An isoleucine, the last of three in a row along one strand, lies in a site bordered by helices and loops. The site belongs to an NFACT RNA-binding domain-containing protein from a viral metagenome, possibly shown here as a single domain, and the binder is a nanobody. All the structures and outcomes that follow are predicted by computer, and none is measured in an experiment.

Target: MTFDYIFIIINIMTNFPTIIIGKNAKDNWRILEEACEDDLWFHVKDESSSYVIIENDYKTAITDEDIEEAAQICKQHSKLRDKKRVHINWLPVKYVKKGKMVGQAIMKKEPNTMRV

Starting nanobody: QVQLQESGGGLVQAGGSLRLSCAASGNTSNIILMGWYRQAPGKERELVASILITGYAYYADSVKGRFTISRDNAKNTVYLQMNSLKPEDTAVYYCAASSGGSRINMRGPGDEYDYWGQGTQVTVSS

The two are predicted to dock like this:
Amino acid sequence: MTFDYIFIIINIMTNFPTIIIGKNAKDNWRILEEACEDDLWFHVKDESSSYVIIENDYKTAITDEDIEEAAQICKQHSKLRDKKRVHINWLPVKYVKKGKMVGQAIMKKEPNTMRV
Amino acid sequence: QVQLQESGGGLVQAGGSLRLSCAASGNTSNIILMGWYRQAPGKERELVASILITGYAYYADSVKGRFTISRDNAKNTVYLQMNSLKPEDTAVYYCAASSGGSRINMRGPGDEYDYWGQGTQVTVSS
């Protein structure tokens, strides 16, 4: 195992992944369109919210804690930010398609759900 | 529009402590990442510490164990407690904040931050 390989492993275990947050409905579609298939997409269930995307760079492990942090951020960028027990849907980007109206998303698969 | 106002800088002897504060005002509801950066004369601006709205914090290696970042979301204020100060910590310290629509990289050089304070001077004498 080379020094560079050991360094890469350590960085993966200690890094927080890069997160991207949509500014508005149009920007939500832009960041979804620019995202990679294995990036994770987050959205408040049944309400308008910013999209939140965790980038999967294949170098930074995405942990359950990272998923919880992204869900909390998604809630913070919604009308439900001051509510308890908000449900957040999340899926790999490859299962998310743009709908007919700007900012609308269609989930091609039953989403993962987290209450925050 | 978000305004950031730093306070708490000053002159201190090596081994001493200072506490910096950064109060955010204006349209602060979308701020998710705040951080402290510093720049010494003739050097590039560098990350000191950053903190998510959730309280998750990151520190540069040069300050780990000596500096603590914290956040009071009700006051929209971030703090930097600086202990065991060294002459090498002498710099202008800048508060920065990032909101929705930005790439959030807690370790980045600061290009993705939307808002910056004017800076506060910290001088550590021998």
């Amino acid at each position: 195992m080379t020094f560079d390989y050991i360094f890469i492993i350590i960085n993966i275990m200690t890094n927080f992944p890069t997160i991207i947050i949509g500014k508005n409905a149009k920007d939500n579609w832009r960041i979804l369109e620019e995202a990679c298939e294995d990036d994770l997409w987050f959205h408040v269930k049944d309400e308008s919210s910013s999209y939140v995307i965790i980038e999967n760079d294949y170098k930074t492990a995405i942990t359950d804690e990272d998923i919880e942090e992204a869900a909390q951020i998604c809630k913070q960028h919604s009308k439900l930010r001051d509510k308890k027990r908000v449900h957040i849907n999340w899926l790999p980007v490859k299962y998310v398609k743009k709908g007919k109206m700007v900012g609308q998303a269609i989930m091609k698969k039953e989403p993962n759900t987290m209450r925050v | 529009q978000v305004q950031l106002q730093e306070s708490g800088g000053g002159l201190v002897q090596a081994g001493g402590s200072l506490r910096l504060s950064c109060a955010a005002s204006g349209n602060t509801s979308n701020i998710i990442l705040m951080g402290w950066y510093r720049q010494a004369p003739g050097k590039e601006r560098e990350l000191v510490a950053s903190i998510l709205i959730t309280g998750y914090a990151y520190y540069a290696d040069s300050v780990k164990g000596r500096f603590t970042i914290s956040r009071d979301n009700a006051k929209n204020t971030v703090y930097l407690q600086m202990n065991s100060l060294k002459p090498e910590d002498t710099a202008v310290y800048y508060c920065a904040a990032s909101s929705g629509g930005s790439r959030i990289n807690m370790r980045g050089p600061g290009d993705e931050y939307d808002y910056w304070g004017q800076g506060t001077q910290v001088t550590v004498s021998s």

Numbering runs sequentially along each chain, without an antibody scheme. At the start, the nanobody's CDR3 loop lies along the target's Ile19 to Ile21 strand, CDR1 touches that strand's end, and CDR2 faces the target's Phe16 and the helix bearing Glu69. Mutations are always in the nanobody, and each variant is built on and compared with the best so far, called the working design.

In CDR2, Tyr56 rests against the target's Phe16 and Glu69. What does Y56S do?

Prediction: The effect is positive, and the variant becomes the working design. Ser56 hydrogen-bonds to Glu69, while the nanobody's Tyr58 gains contact with Phe16 and its Leu52 loses it. A small hydroxyl side chain probably suits the carboxylate better than a bulky ring does.

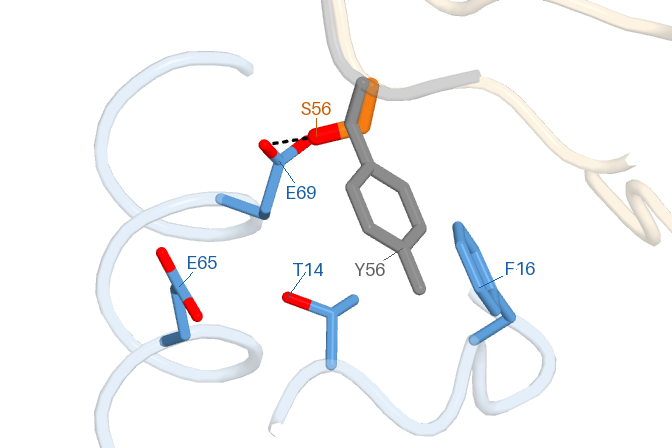
Y56S is shown near the target's Phe16 and Glu69, with the old side chain gray, the new one orange and target residues blue. Each close-up shows one of several predicted models, with close polar atoms joined by dashes; the discussion ignores those that don't recur across predictions.

Tyr58 now lies on the target's Phe16, and Ser102 in CDR3 makes a backbone-to-backbone hydrogen bond with the target's Ile21. How do Y58F and S102D fare together?

Prediction: The variant scores far below the working design and has no reliable placement on the target. A new negative charge beside a hydrophobic strand could be costly, but this pair cannot separate the two mutations.

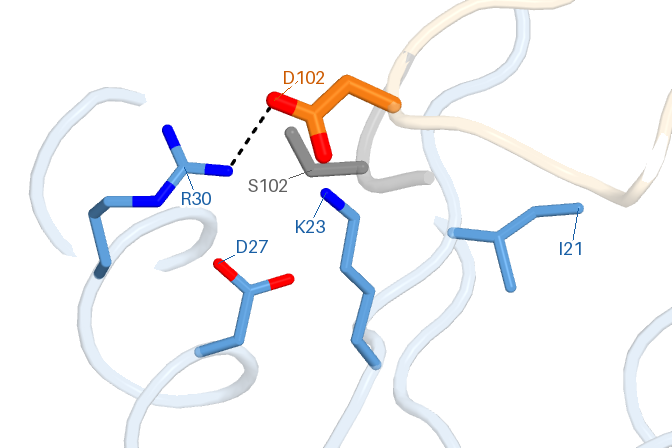
S102D is shown with the target's Ile21, Lys23, Asp27 and Arg30.

Glu112 in CDR3 has no lasting contact with the target. Does E112Y matter?

Prediction: Binding is improved in the model, and the mutation is carried forward. Tyr112 only grazes the target's Thr18, but the nanobody gains hydrogen bonds from the Gly101 backbone to the target's Arg30 and from Asn105 to Thr18. The benefit may be indirect, through a better-seated loop.

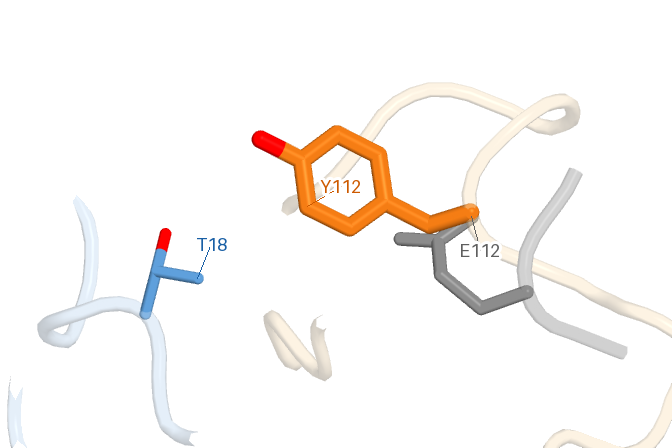
E112Y is shown beside the target's Thr18.

Asn30 in CDR1 brushes the target's Lys23 and His77. Thr54 in CDR2 hydrogen-bonds to the target's Glu69 and leans on that residue, Gln72 and Ile73. What follows from N30D with T54I?

Prediction: The effect is strongly negative, with no dependable bound structure. Isoleucine lacks the hydroxyl that threonine offers Glu69, a plausible cause, although the new aspartate may contribute.

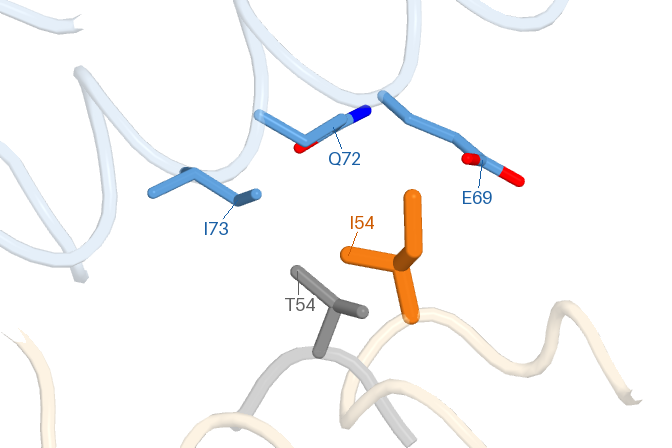
T54I is shown with the target's Glu69, Gln72 and Ile73.

Ser56 hydrogen-bonds to the target's Glu69. With Tyr112 now present, what happens if S56Y restores the original ring?

Prediction: The reversal is predicted to be harmful, so serine stays. Tyr56 presses against the target's Phe16, Glu65 and Glu69 but loses the hydrogen bond. As in the earlier comparison, the polar bond seems worth more than the broader contact.

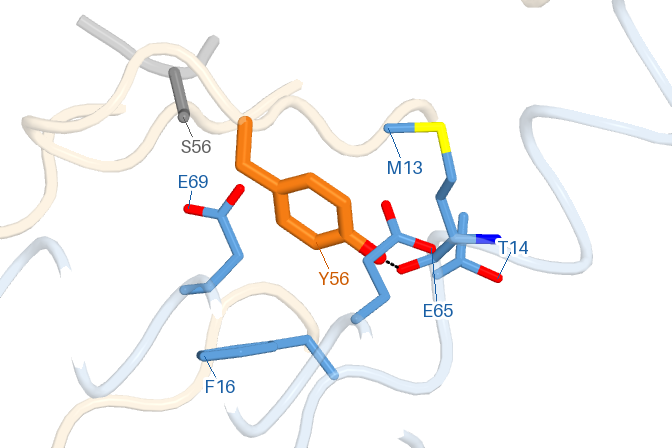
S56Y is shown with the target's Phe16, Glu65 and Glu69.

Ser102 sits lightly against the target's Ile19, Ile20 and Ile21. What comes of adding a methyl group through S102T?

Prediction: The variant scores below the working design. Thr102 keeps the same light contacts, while the nanobody's Arg107 leaves the target's Asn15. The local contacts do not explain the drop, though branching near the backbone might alter the loop's shape.

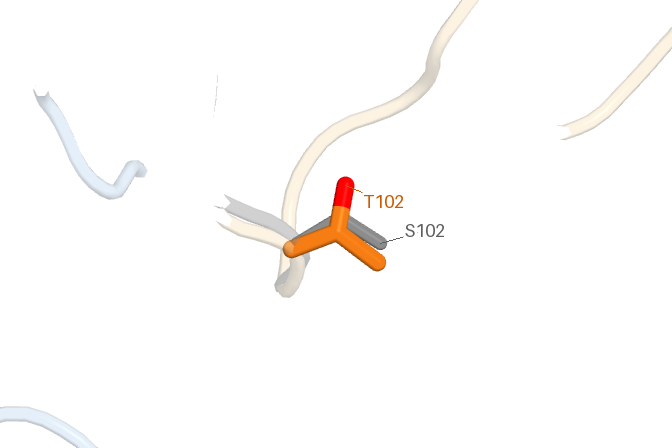
S102T is shown with no target residue close enough to be drawn.

Tyr58 touches the target's Phe16, while Ile104 in CDR3 lies against the target's Ile19 and shares a backbone hydrogen bond with it. How does the design respond to Y58F with I104L?

Prediction: Modelled binding is essentially unchanged, and the working design stands. Phe58 and Leu104 preserve those contacts, as similar side chains often do. This points to S102D as the likelier problem in the earlier pair containing Y58F.

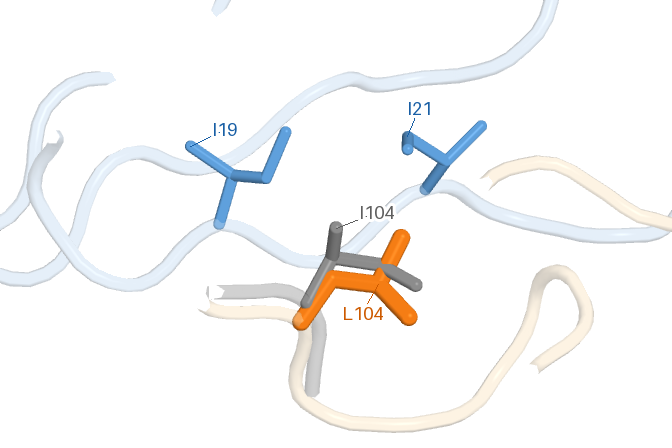
I104L is shown with the target's Ile19 and Ile21.

Asn30 skims the target's Lys23 and His77, and Ser102 skims its three strand isoleucines. What is the effect of N30Q with S102L?

Prediction: Computed binding is greatly reduced. Gln30 retains only a faint touch on Lys23, and Leu102 gains no firmer hold on the strand. The nanobody's Tyr58 and Arg107 lose their contacts with the target's Phe16 and Asn15, and Asn105 loses its bond to the target's Thr18. The binder may have shifted, and either mutation could be responsible.

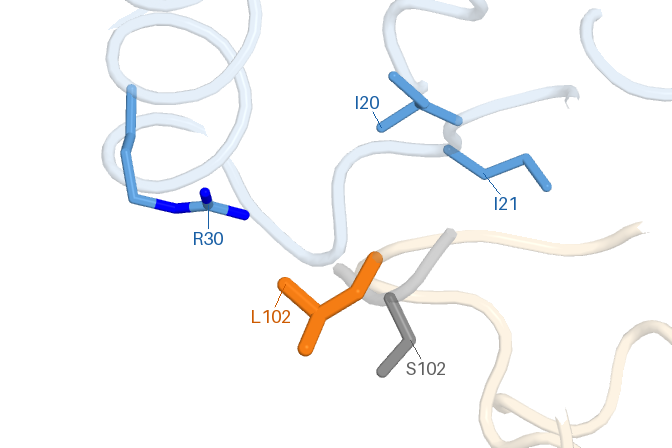
S102L is shown with the target's Ile20, Ile21 and Arg30.

The backbone of Gly101 hydrogen-bonds to the target's Ile21 backbone and to its Arg30, while neighboring Ser102 lightly meets the strand. What do G101D and S102V do here?

Prediction: The pair is predicted to be very harmful, leaving the binder's position uncertain. Glycine can adopt backbone angles that other residues resist, and valine branches as threonine does, so either mutation might disturb the pairing with the strand.

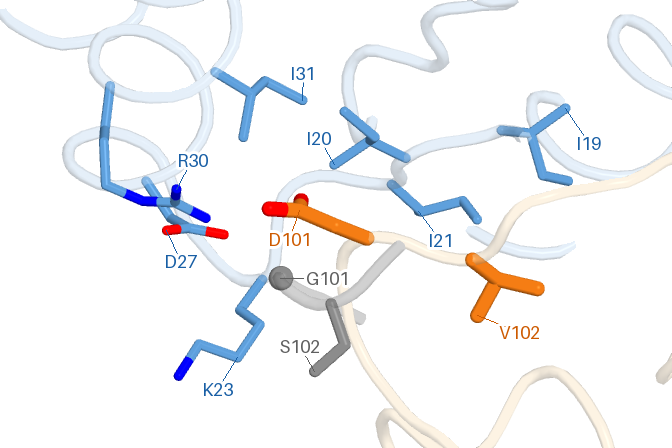
G101D and S102V are laid onto the earlier design's pose, near the target's Ile19 to Ile21, Lys23, Asp27 and Arg30.

Asn105 in CDR3 hydrogen-bonds to the target's Thr18 and to the backbone of its Phe16. What happens when N105Q lengthens the side chain by one carbon?

Prediction: This single mutation has a large negative effect, and no trustworthy pose emerges. Glutamine carries the same amide, so the likely issue is geometry: asparagine's shorter reach appears to fit this target loop.

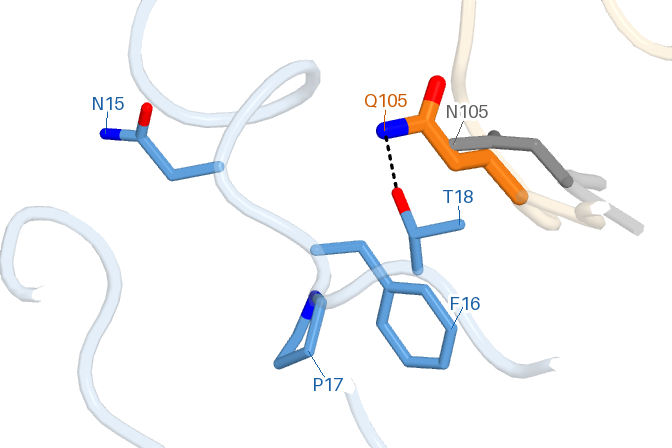
N105Q is shown with the target's Asn15, Phe16, Pro17 and Thr18.

Leu52 in CDR2 rests on the target's Glu69 and Ile73, and Gly100 in CDR3 just reaches the target's Ile21 and Lys23. How do L52M and G100M compare?

Prediction: The variant scores far above the working design and replaces it. Met100 nestles against the target's Ile21, Lys23 and His77, while Met52 only brushes its Ile19, Glu69 and Ile73. The nanobody's Ile32, Thr54 and Arg107 give up contacts with the target's His77, Gln72 and Asn15, respectively. A flexible nonpolar chain filling space that glycine left empty is an appealing explanation, but neither mutation is tested alone.

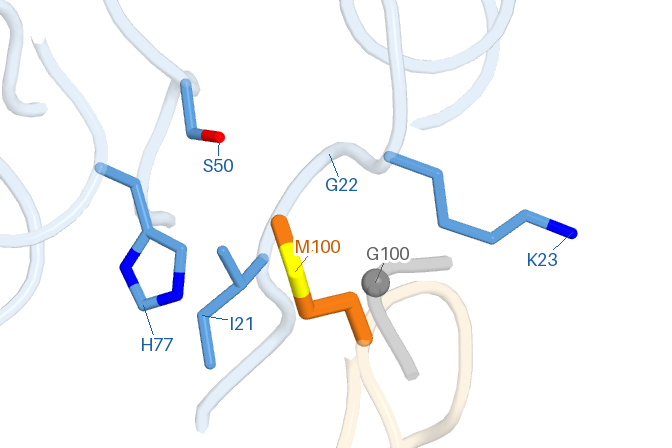
G100M is shown with the target's Ile21, Lys23 and His77.

Arg103 in CDR3 stretches across the target's Thr18 and Ile20 and forms a salt bridge with its Glu55. What does R103G change?

Prediction: Modelled binding is reduced, so arginine stays. Gly103 has only slight contact with the target's Thr18, Ile19 and Ile20, and the salt bridge is gone. The nanobody's Tyr112 settles onto Thr18, apparently too little to replace arginine's charge and long nonpolar stem.

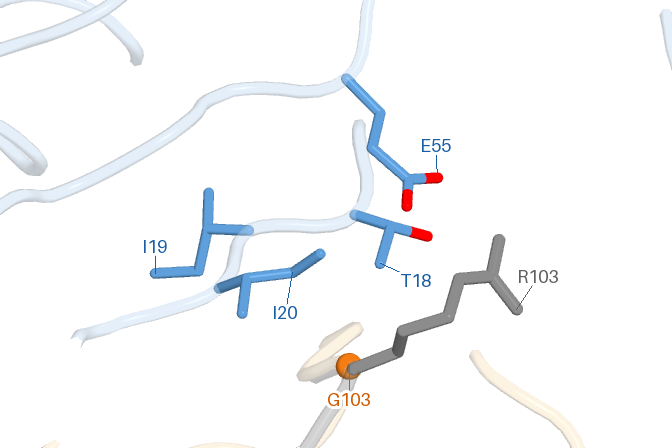
R103G is shown with the target's Thr18, Ile19, Ile20 and Glu55.

Ile32 in CDR1 sits against the target's Ile21. Does shortening it through I32V make a difference?

Prediction: The mutation is predicted to be harmless, but it is not adopted. Val32 still reaches Ile21, and the nanobody's Asn30, Met52 and Ile104 gain contact with the target's Lys23, Ile73 and Ile21, respectively. These adjustments may offset the smaller side chain.

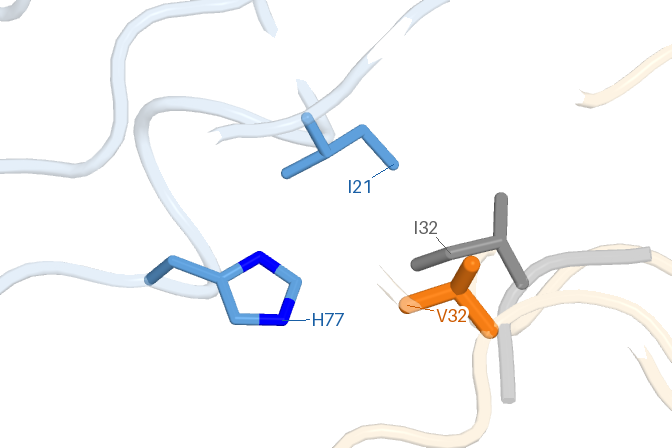
I32V is shown with the target's Ile21 and His77.

In the current working design, Tyr58 makes no consistent target contact. What does Y58I bring?

Prediction: The variant scores about level with the working design, which is retained. Ile58 reaches the target's Phe16, yet that hydrophobic contact appears to add little.

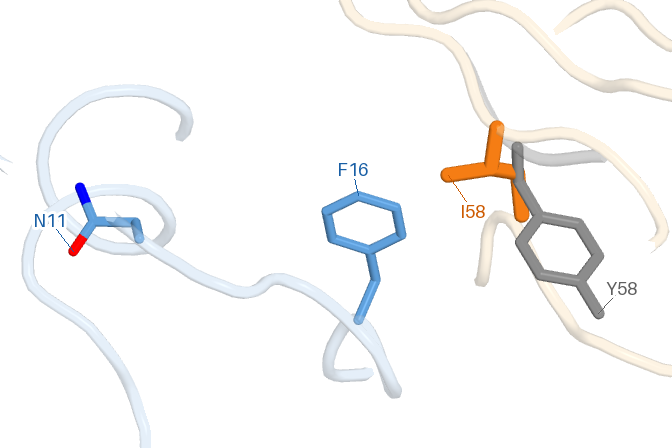
Y58I is shown with the target's Asn11 and Phe16.

In CDR2, Ile53 grazes the target's Gln76, and Gly55 has no stable contact. What is the result of I53M with G55F?

Prediction: Computed binding is roughly unchanged, and neither mutation is kept. Met53 lies against the target's Gln76 and His77, while Phe55 finds no steady partner. This edge of the interface seems to accept bulk without rewarding it.

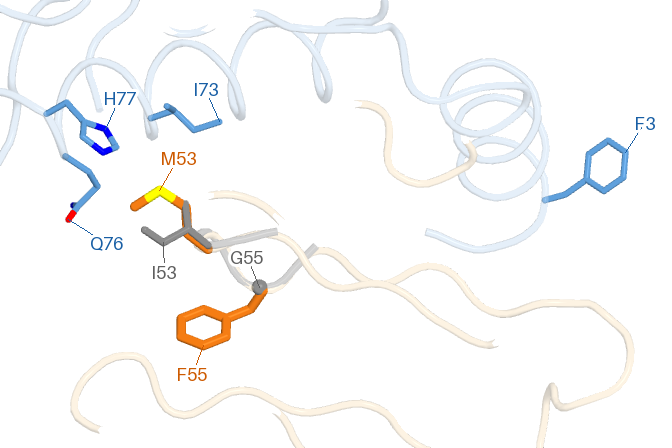
I53M and G55F are shown with the target's Phe3, Ile73, Gln76 and His77.

Ile32 contacts the target's Ile21, and Ile104 meets the target's Ile19 through both side chain and backbone. How does I32L combined with I104M fare?

Prediction: The effect is negative. Leu32 touches Ile21 and the target's His77, and Met104 keeps the backbone bond but moves its side chain from Ile19 to Ile21. The nanobody's Met52 also gains contact with the target's Ile73. Losing cover over Ile19 may matter, since the tolerated Leu104 keeps it, but Leu32 could share the cost.

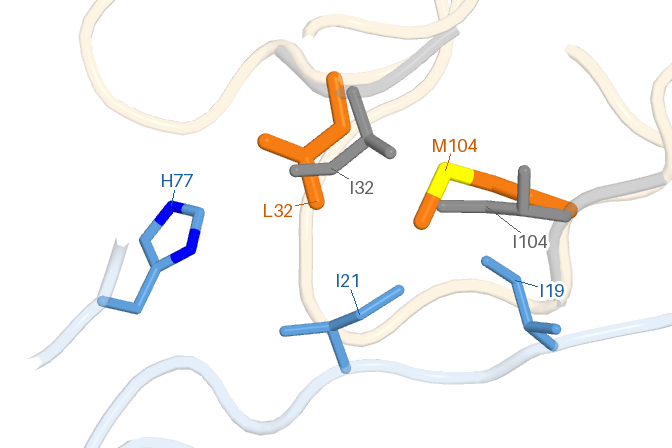
I32L and I104M are shown with the target's Ile19, Ile21 and His77.

Ser102 lightly touches the target's Ile19 and Ile20, and Ile104 holds its place on Ile19. What happens with S102Y and I104S, which enlarge one side chain and shrink the other?

Prediction: The variant falls far below the working design, and the model cannot place it with confidence. Tyrosine may be too large at 102, and serine would cover little of Ile19, but the two effects cannot be told apart.

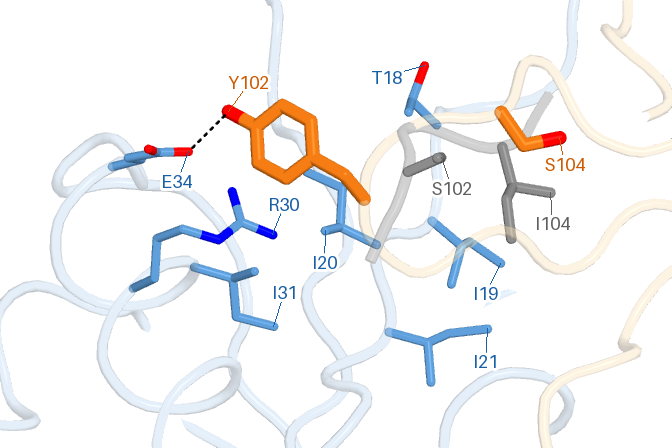
S102Y and I104S are shown with the target's Thr18 to Ile21, Arg30 and Glu34.

Gly101 bonds through its backbone to the target's Ile21 and Arg30, and Tyr112 brushes the target's Thr18. What do G101D and Y112I do together?

Prediction: Expected binding is sharply reduced. Asp101 forms a salt bridge with the target's Lys23 but loses glycine's backbone bonds, and Ile112 has no regular contact. The nanobody's Arg103 and Asn105 also lose close contact with the target's Ile20 and Thr18, respectively. Both variants containing G101D fare badly, which suggests that glycine matters, although each carries another mutation.

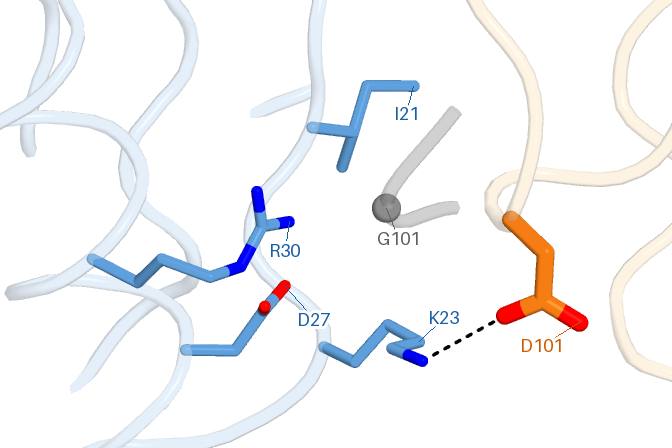
G101D is shown with the target's Ile21, Lys23, Asp27 and Arg30.

The best design overall carries L52M, Y56S, G100M and E112Y. It scores far above the starting nanobody, and its interface is predicted with confidence.

Final nanobody: QVQLQESGGGLVQAGGSLRLSCAASGNTSNIILMGWYRQAPGKERELVASIMITGSAYYADSVKGRFTISRDNAKNTVYLQMNSLKPEDTAVYYCAASSMGSRINMRGPGDYYDYWGQGTQVTVSS

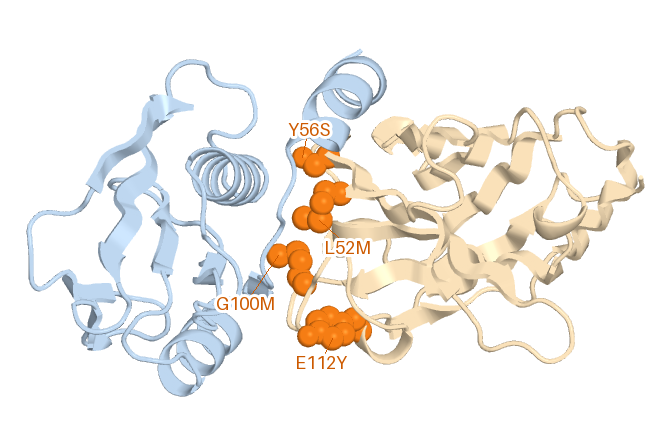
The final complex has the target in pale blue, the binder in pale orange and the side chains that differ from the start as orange spheres.

Against this target, the predictions favor a CDR3 that pairs with the strand, with the backbones of the nanobody's Gly101 and Ile104 bonded to the target's Ile21 and Ile19. Along that loop, they favor a small serine at 102, arginine at 103 for the target's Glu55, isoleucine or leucine at 104 over Ile19, and asparagine at 105 for the target's Thr18. The nanobody's Met106 covers the target's Phe16, though it is never varied, and its Tyr112 seems to help indirectly.

Around this core, the predictions favor methionines at 52 and 100 as a pair, the latter lying across the target's Ile21, Lys23 and His77. Isoleucine or valine serves at 32, and the small hydroxyl side chains at 54 and 56 suit the target's Glu69. Positions 53, 55 and 58 look permissive. The predictions argue against a ring at 56, a longer amide at 105 and losing the arginine at 103. Every larger residue tried at 102 also fares worse, though only threonine is tested alone, and paired mutations counsel caution about replacing Gly101 or Thr54.